Q: The target is a DinB-like domain-containing protein from Deinococcus.

Target sequence: MTTPSEPSQGTRVLVAFGETQPEMLAELHKAFGRFEEGVRGSQDHWLQAPSEGRWSPAQVAEHVLLVNENVGRLVALLLSDKALRPMERTPGHTQDGRRLAPANLEPSAGQPWEALSARWEASHAQLTGVGERLAAADLGRVAYHPFLGDLDAHDWFRMVTYHIRHHRRQLEEGQ

Starting minibinder: MKFNFSIEELKLFLSKSADKNDDDLKEKLKDIAEEEYESGEIDSEEYTIHMIIIARFFNGKESFLDYV

In silico complex, binder last:
Amino acid sequence: MTTPSEPSQGTRVLVAFGETQPEMLAELHKAFGRFEEGVRGSQDHWLQAPSEGRWSPAQVAEHVLLVNENVGRLVALLLSDKALRPMERTPGHTQDGRRLAPANLEPSAGQPWEALSARWEASHAQLTGVGERLAAADLGRVAYHPFLGDLDAHDWFRMVTYHIRHHRRQLEEGQ
Amino acid sequence: MKFNFSIEELKLFLSKSADKNDDDLKEKLKDIAEEEYESGEIDSEEYTIHMIIIARFFNGKESFLDYV
């Protein structure tokens, strides 16, 4: 039985991050470059959280990297013919007006950018590679997102761009 | 930075004043809509409409005028 994606305004806006495969790749590349500008602009306060309970720029960058790596693998799986394992459909949680990251996507206490940068470049290359295959996606294949519901490969890929853009603004808030 | 367009004002601005090749304008308009949504100045429906109109205009799609 095919269950429609849970309705959300977020999934409708995801199309703004590319309706076609070339557009989705272009948006991803722009988001990567702008995030890197934010990283460079944050080096003088890299390990300093802007307030109690907030992530430092280092932690924001590590979180984005972890998401990019995990979603890159998930999109690759959705683009394959491998069987999809059932996933728990546990809704995400919000605390103090913020969405909580799953435990496996929480950053460490912070690492210098030089410790992350090779993985950052590798994740960009992996996402580019899966992005080149998006035109062939079977959009009936979906994976559950705790806040957005069932997303196909196109919407998971678009989510990466949205997520990078969101956290780039977080870096800039910490100036 | 704050840039408060209604949906109809955005359509009018894009159709009369914007260059589809102006990438800096595209990114600025997207940032403003995202910031207004995250601050609560616009709701998710307004945000979605603004973002899709911006994306379609700068991708050369005439349908940006028809999006509600």
């Amino acid at each position: 039985m095919t269950t429609p994606s849970e309705p959300s305004q977020g999934t409708r806006v995801l199309v703004a991050f590319g309706e076609t495969q070339p557009e989705m790749l272009a948006e991803l590349h722009k988001a990567f470059g702008r995030f890197e500008e934010g990283v460079r602009g944050s080096q003088d306060h890299w390990l300093q959280a802007p307030s109690e309970g907030r992530w430092s720029p280092a932690q924001v960058a590590e979180h984005v990297l972890l998401v990019n790596e995990n979603v890159g693998r998930l999109v690759a799986l959705l683009l394959s013919d491998k069987a999809l394992r059932p996933m728990e459909r546990t809704p995400g949680h919000t605390q103090d007006g913020r969405r909580l990251a799953p435990a496996n996507l929480e950053p460490s206490a912070g690492q210098p950018w030089e410790a992350l940068s090779a993985r950052w470049e590798a994740s960009h290359a992996q996402l580019t590679g899966v992005g080149e295959r998006l035109a062939a996606a079977d959009l009936g294949r979906v994976a559950y997102h705790p806040f957005l519901g069932d997303l196909d490969a196109h919407d998971w890929f678009r989510m990466v761009t949205y997520h990078i853009r969101h956290h780039r603004r977080q870096l800039e808030e910490g100036q | 930075m704050k840039f408060n367009f209604s949906i109809e004002e955005l359509k009018l601005f894009l159709s009369k004043s914007a260059d589809k090749n102006d990438d800096d304008l595209k990114e600025k308009l997207k940032d403003i809509a995202e910031e207004e949504y995250e601050s609560g100045e616009i709701d998710s429906e307004e945000y979605t409409i603004h973002m899709i109109i911006i994306a379609r205009f700068f991708n050369g799609k005439e349908s940006f005028l028809d999006y509600v």

A: All structures and binding outcomes here are model predictions, not measurements.

Q: The first round swaps D23G in the binder. Does it attach better than before?

A: No, it is predicted to attach far less well. D23, in helix 2, forms a salt bridge with target K30, and with glycine the model finds no reliable placement for the binder. Losing the charge may be responsible, though glycine can also loosen a helix.

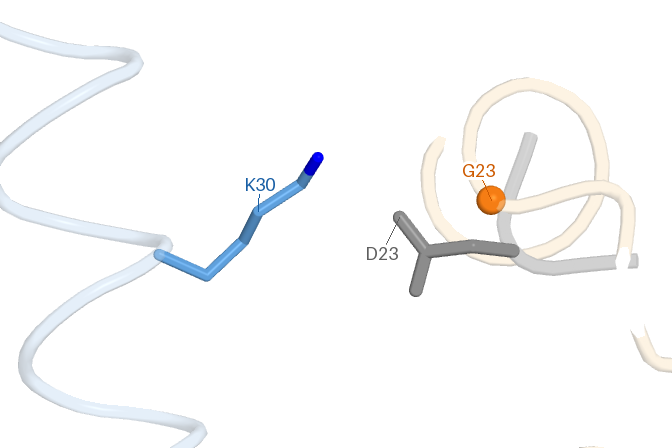
D23G near target K30, with the old side chain gray, the new residue orange and the target's residues blue. The close-ups each come from a single predicted structure, whose polar contacts are dashed; a bond that most other predictions lack is treated as absent in the text.

Q: Give me a call on Y47F: keep, cut or indifferent?

A: Keep; predicted binding improves greatly, and this becomes the current lead. Both rings rest against target V13 from helix 3. Elsewhere, binder E34 gains contact with target Y162, while binder K61 loses its salt bridge to target E19. Removing the hydroxyl probably suits these greasy surroundings, though the contacts hardly explain so large a gain.

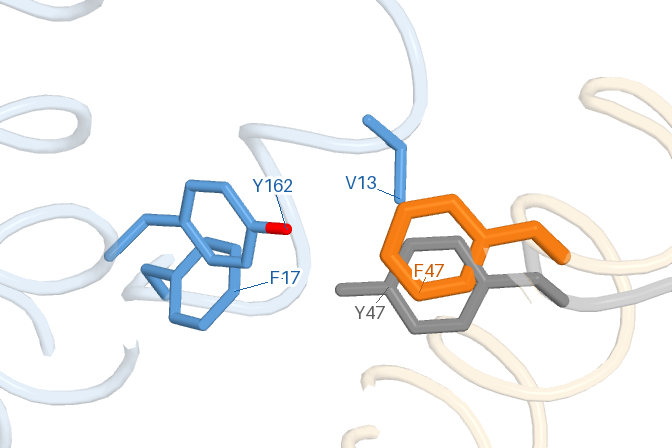
Y47F with target V13, F17 and Y162.

Q: Does adding M51F strengthen binding?

A: No, predicted binding gets much weaker. M51 in helix 3 lies against target A16 and F17. Phenylalanine touches both and adds V13, but its rigid ring may fit less comfortably than flexible methionine.

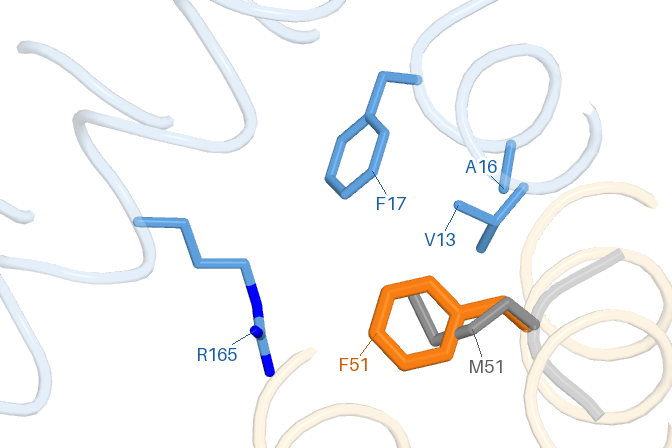
M51F with target V13, A16 and F17.

Q: Does the binder attach better after D31A?

A: No, it is expected to attach far less well. D31 in helix 2 makes salt bridges to target R34, R165 and R168 and leans on R169. Alanine offers this arginine cluster no negative charge, which may be why no dependable complex emerges.

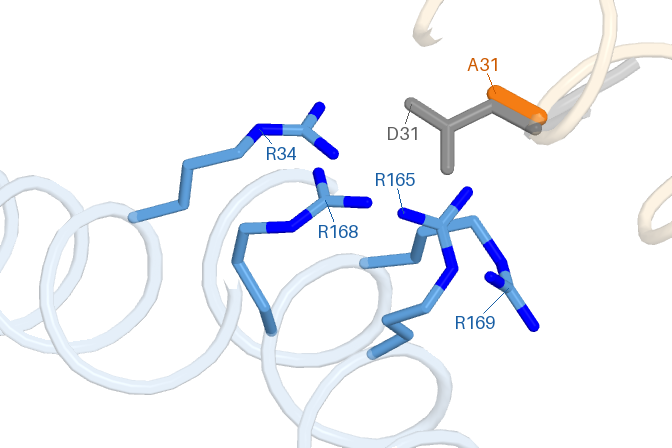
D31A overlaid on the lead's pose, with target R34, R165, R168 and R169.

Q: What is the call on E34R?

A: Cut; modelled binding worsens sharply. E34 in helix 2 touches target Y162 and pairs with the charges of R165 and R169. Arginine would probably repel those former partners, and the binder's placement becomes uncertain.

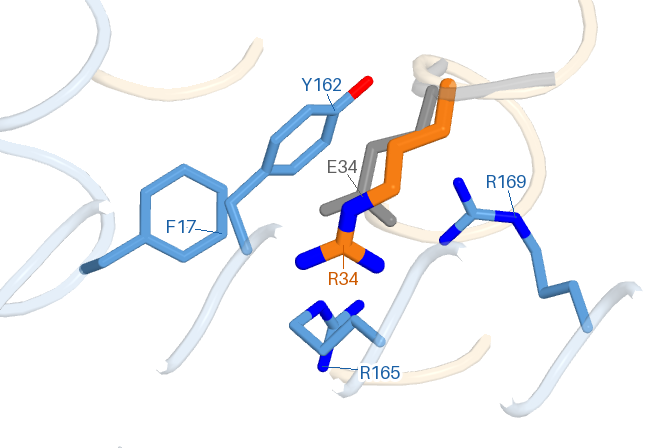
E34R overlaid on the lead's pose, with target Y162, R165 and R169.

Q: Does E27S strengthen binding?

A: No, computed binding gets much weaker, with no trustworthy pose. Binder E27, in helix 2, sits near the like charge of the target's own E27, but also lies against target K30 and forms salt bridges with R34 and R165. Short, neutral serine would remove the repulsion, but the attractions seem to matter more.

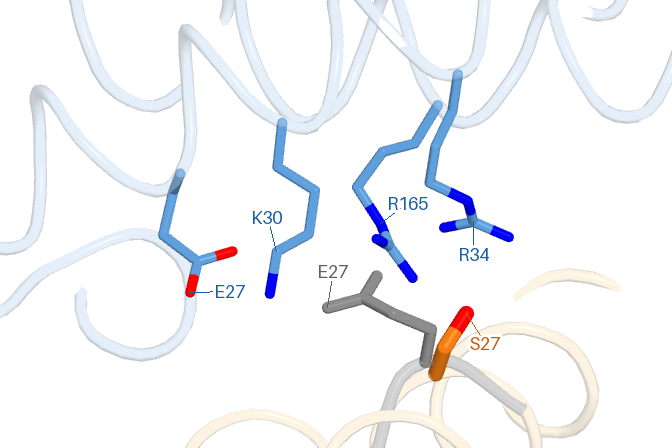
E27S overlaid on the lead's pose, with target E27, K30, R34 and R165.

Q: With K30E, does the binder attach better?

A: No, about as before in the prediction, so the current lead stays. Binder K30 in helix 2 pairs with target E27 but sits against positive R165. Glutamate reverses this, pairing with R165 and facing the negative E27. Nearby, binder D24 gains a bridge to target R34 as binder D31 loses one, and binder E27 picks up target R168. These trades plausibly cancel.

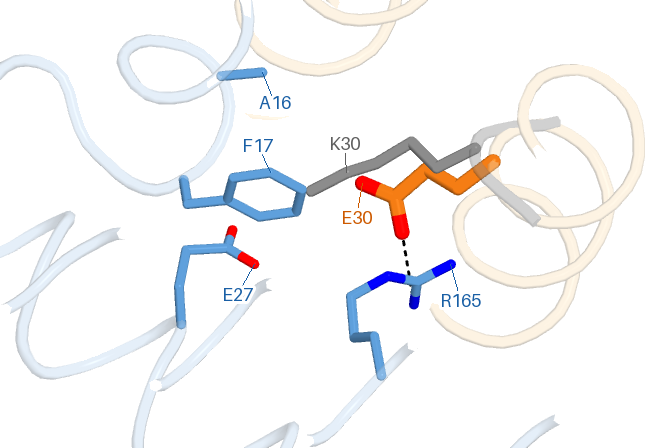
K30E with target E27 and R165.

Q: Keep, cut or indifferent on D23M?

A: Cut; predicted binding worsens greatly. The salt bridge to target K30 disappears, and methionine makes no lasting contact in its place. Methionine is comfortable in helices, so together with D23G this points to the missing aspartate rather than just a loosened backbone.

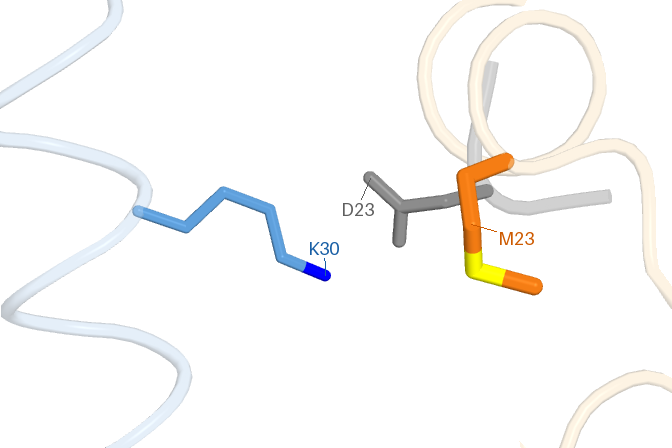
D23M near target K30.

Q: Does E34G strengthen binding?

A: No, modelled binding gets much weaker. The bridges to target R165 and R169 give way to a backbone hydrogen bond with Y162, and the binder shifts. Binder K30 now meets target A16 and F17, while binder E27 and D31 lose their hold on target R34. As with E34R, losing the acid seems to unsettle the wider interface.

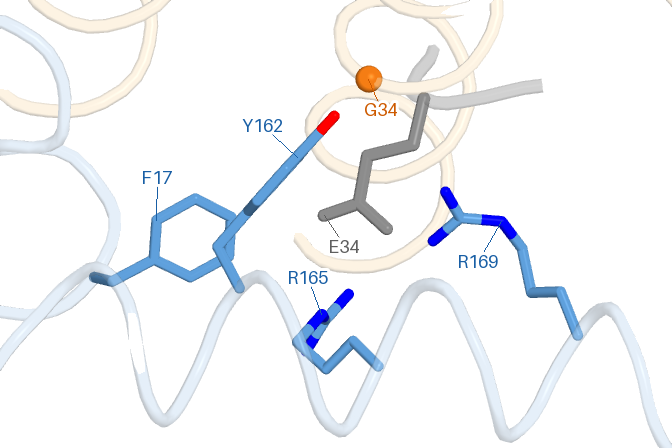
E34G with target Y162, R165 and R169.

Q: Does Y37M make the binder attach better?

A: No, it is predicted to attach less well. Y37 in helix 2 only grazes target Y162, whereas methionine settles against both V13 and Y162. The added contact does not explain the decline; perhaps the tyrosine supports the binder's own shape.

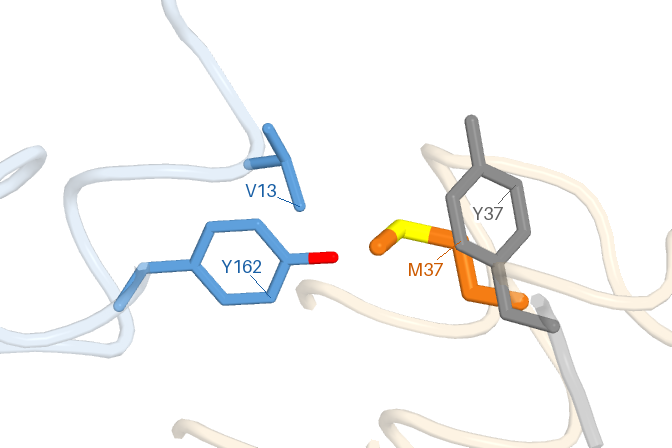
Y37M with target V13 and Y162.

Q: Your call on D31W?

A: Cut; computed binding drops steeply, and the model cannot place the binder with confidence. Tryptophan can stack against arginines, but cannot replace the salt bridges to target R34, R165 and R168. Small and large neutral replacements both fare badly here, suggesting that charge is what counts.

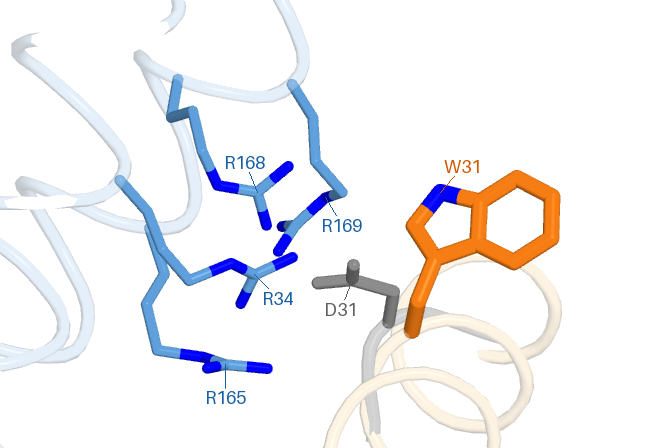
D31W overlaid on the lead's pose, with target R34, R165, R168 and R169.

Q: Is binding stronger with E27Q?

A: No, it is predicted to be much weaker, again without a reliable pose. Glutamine keeps nearly the shape of glutamate but lacks the charge that pairs with target R34 and R165. That suggests the E27S result also reflects lost charge, more than lost length.

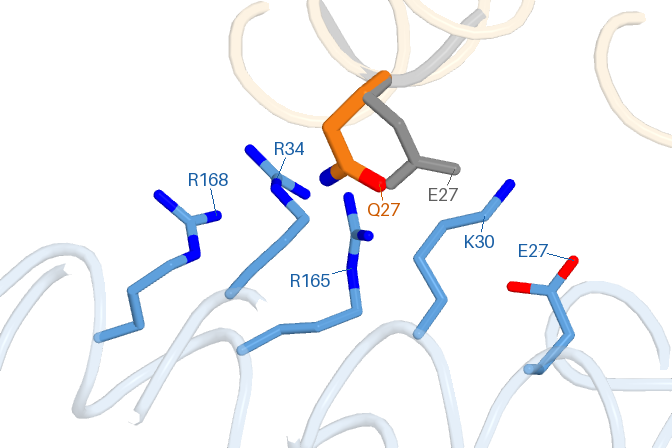
E27Q overlaid on the lead's pose, with target E27, K30, R34 and R165.

Q: Does the binder attach better after Y67F?

A: No, it is expected to attach far less well, and its position becomes uncertain. Y67 lies in a loop at the binder's end and has no persistent target contact, so the interface offers no explanation. Its hydroxyl might help hold the binder's fold.

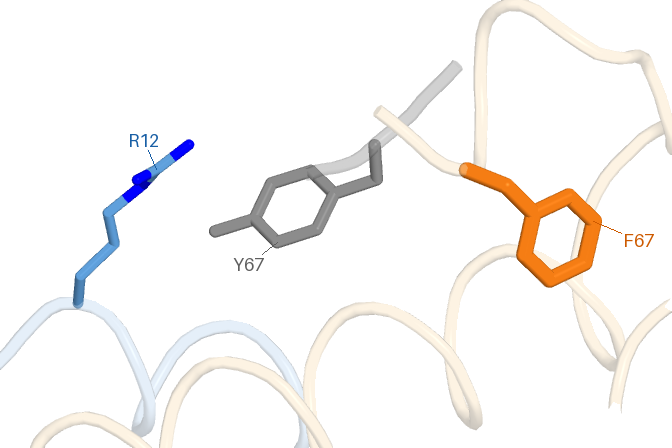
Y67F overlaid on the lead's pose, with target R12.

Q: Keep, cut or indifferent on L65K?

A: Keep; predicted binding improves, making Y47F+L65K the current lead. Neither leucine nor lysine at this helix 4 position steadily touches the target, so the effect is presumably indirect. Binder E38 gains packing against target H166, binder F47 reaches target Y162, and binder K61 regains its bridge to target E19, while binder M51 leaves target A16.

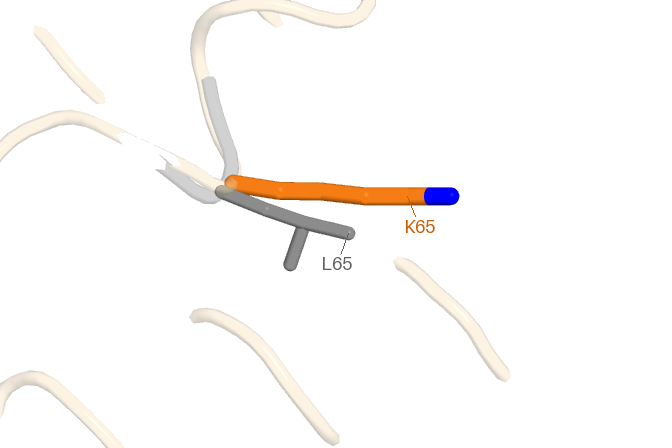
L65K, with no target residue close enough to be drawn.

Q: Does M51V strengthen binding?

A: No, modelled binding gets much weaker. In the current lead, M51 lies against target V13 and F17, but valine reaches only A16. Binder E34 gains contact with target F17, while binder E38, F47 and I52 lose packing against target H166, Y162 and V15, respectively. Taken with M51F, this suggests the site suits a long, flexible side chain.

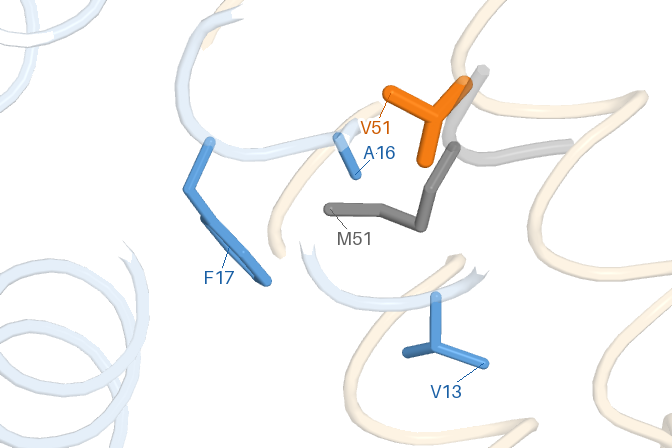
M51V with target V13, A16 and F17.

Q: Which design is best overall?

A: Y47F+L65K, which has a confidently modelled interface and is predicted to bind far better than the start.

Final sequence: MKFNFSIEELKLFLSKSADKNDDDLKEKLKDIAEEEYESGEIDSEEFTIHMIIIARFFNGKESFKDYV

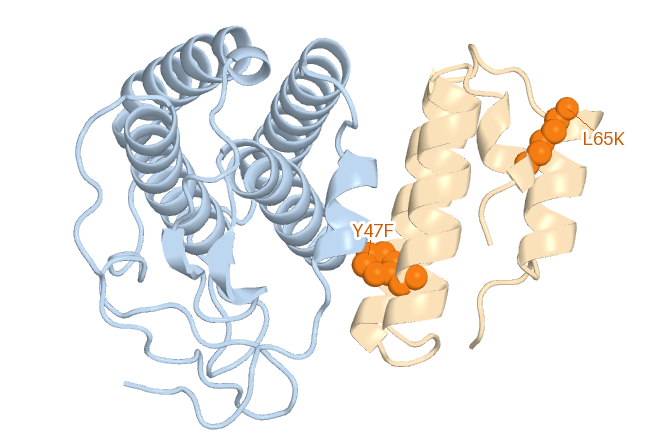
The final complex, with the target pale blue, the binder pale orange and the side chains changed by Y47F+L65K as orange spheres.

Q: What does this target want from a binder?

A: The predictions favor an acidic face on helix 2: binder D23 for target K30, and binder E27, D31 and E34 for the cluster of target R34, R165, R168 and R169. Every swap that removes one of these acids is heavily penalized. Binder position 30, between opposite charges, accepts lysine or glutamate.

On helix 3, they favor hydrophobic side chains that fit closely, with F47 against target V13 and Y162, and M51 against target V13 and F17. Binder E38, R56 and K61 add polar contacts, though no swap tests them. At the margins and away from the interface, the predictions prefer Y37, K65 and Y67.

They argue against neutralizing or reversing the key acids, putting an aromatic ring or a short branched side chain at position 51, and assuming that extra contact means a better design.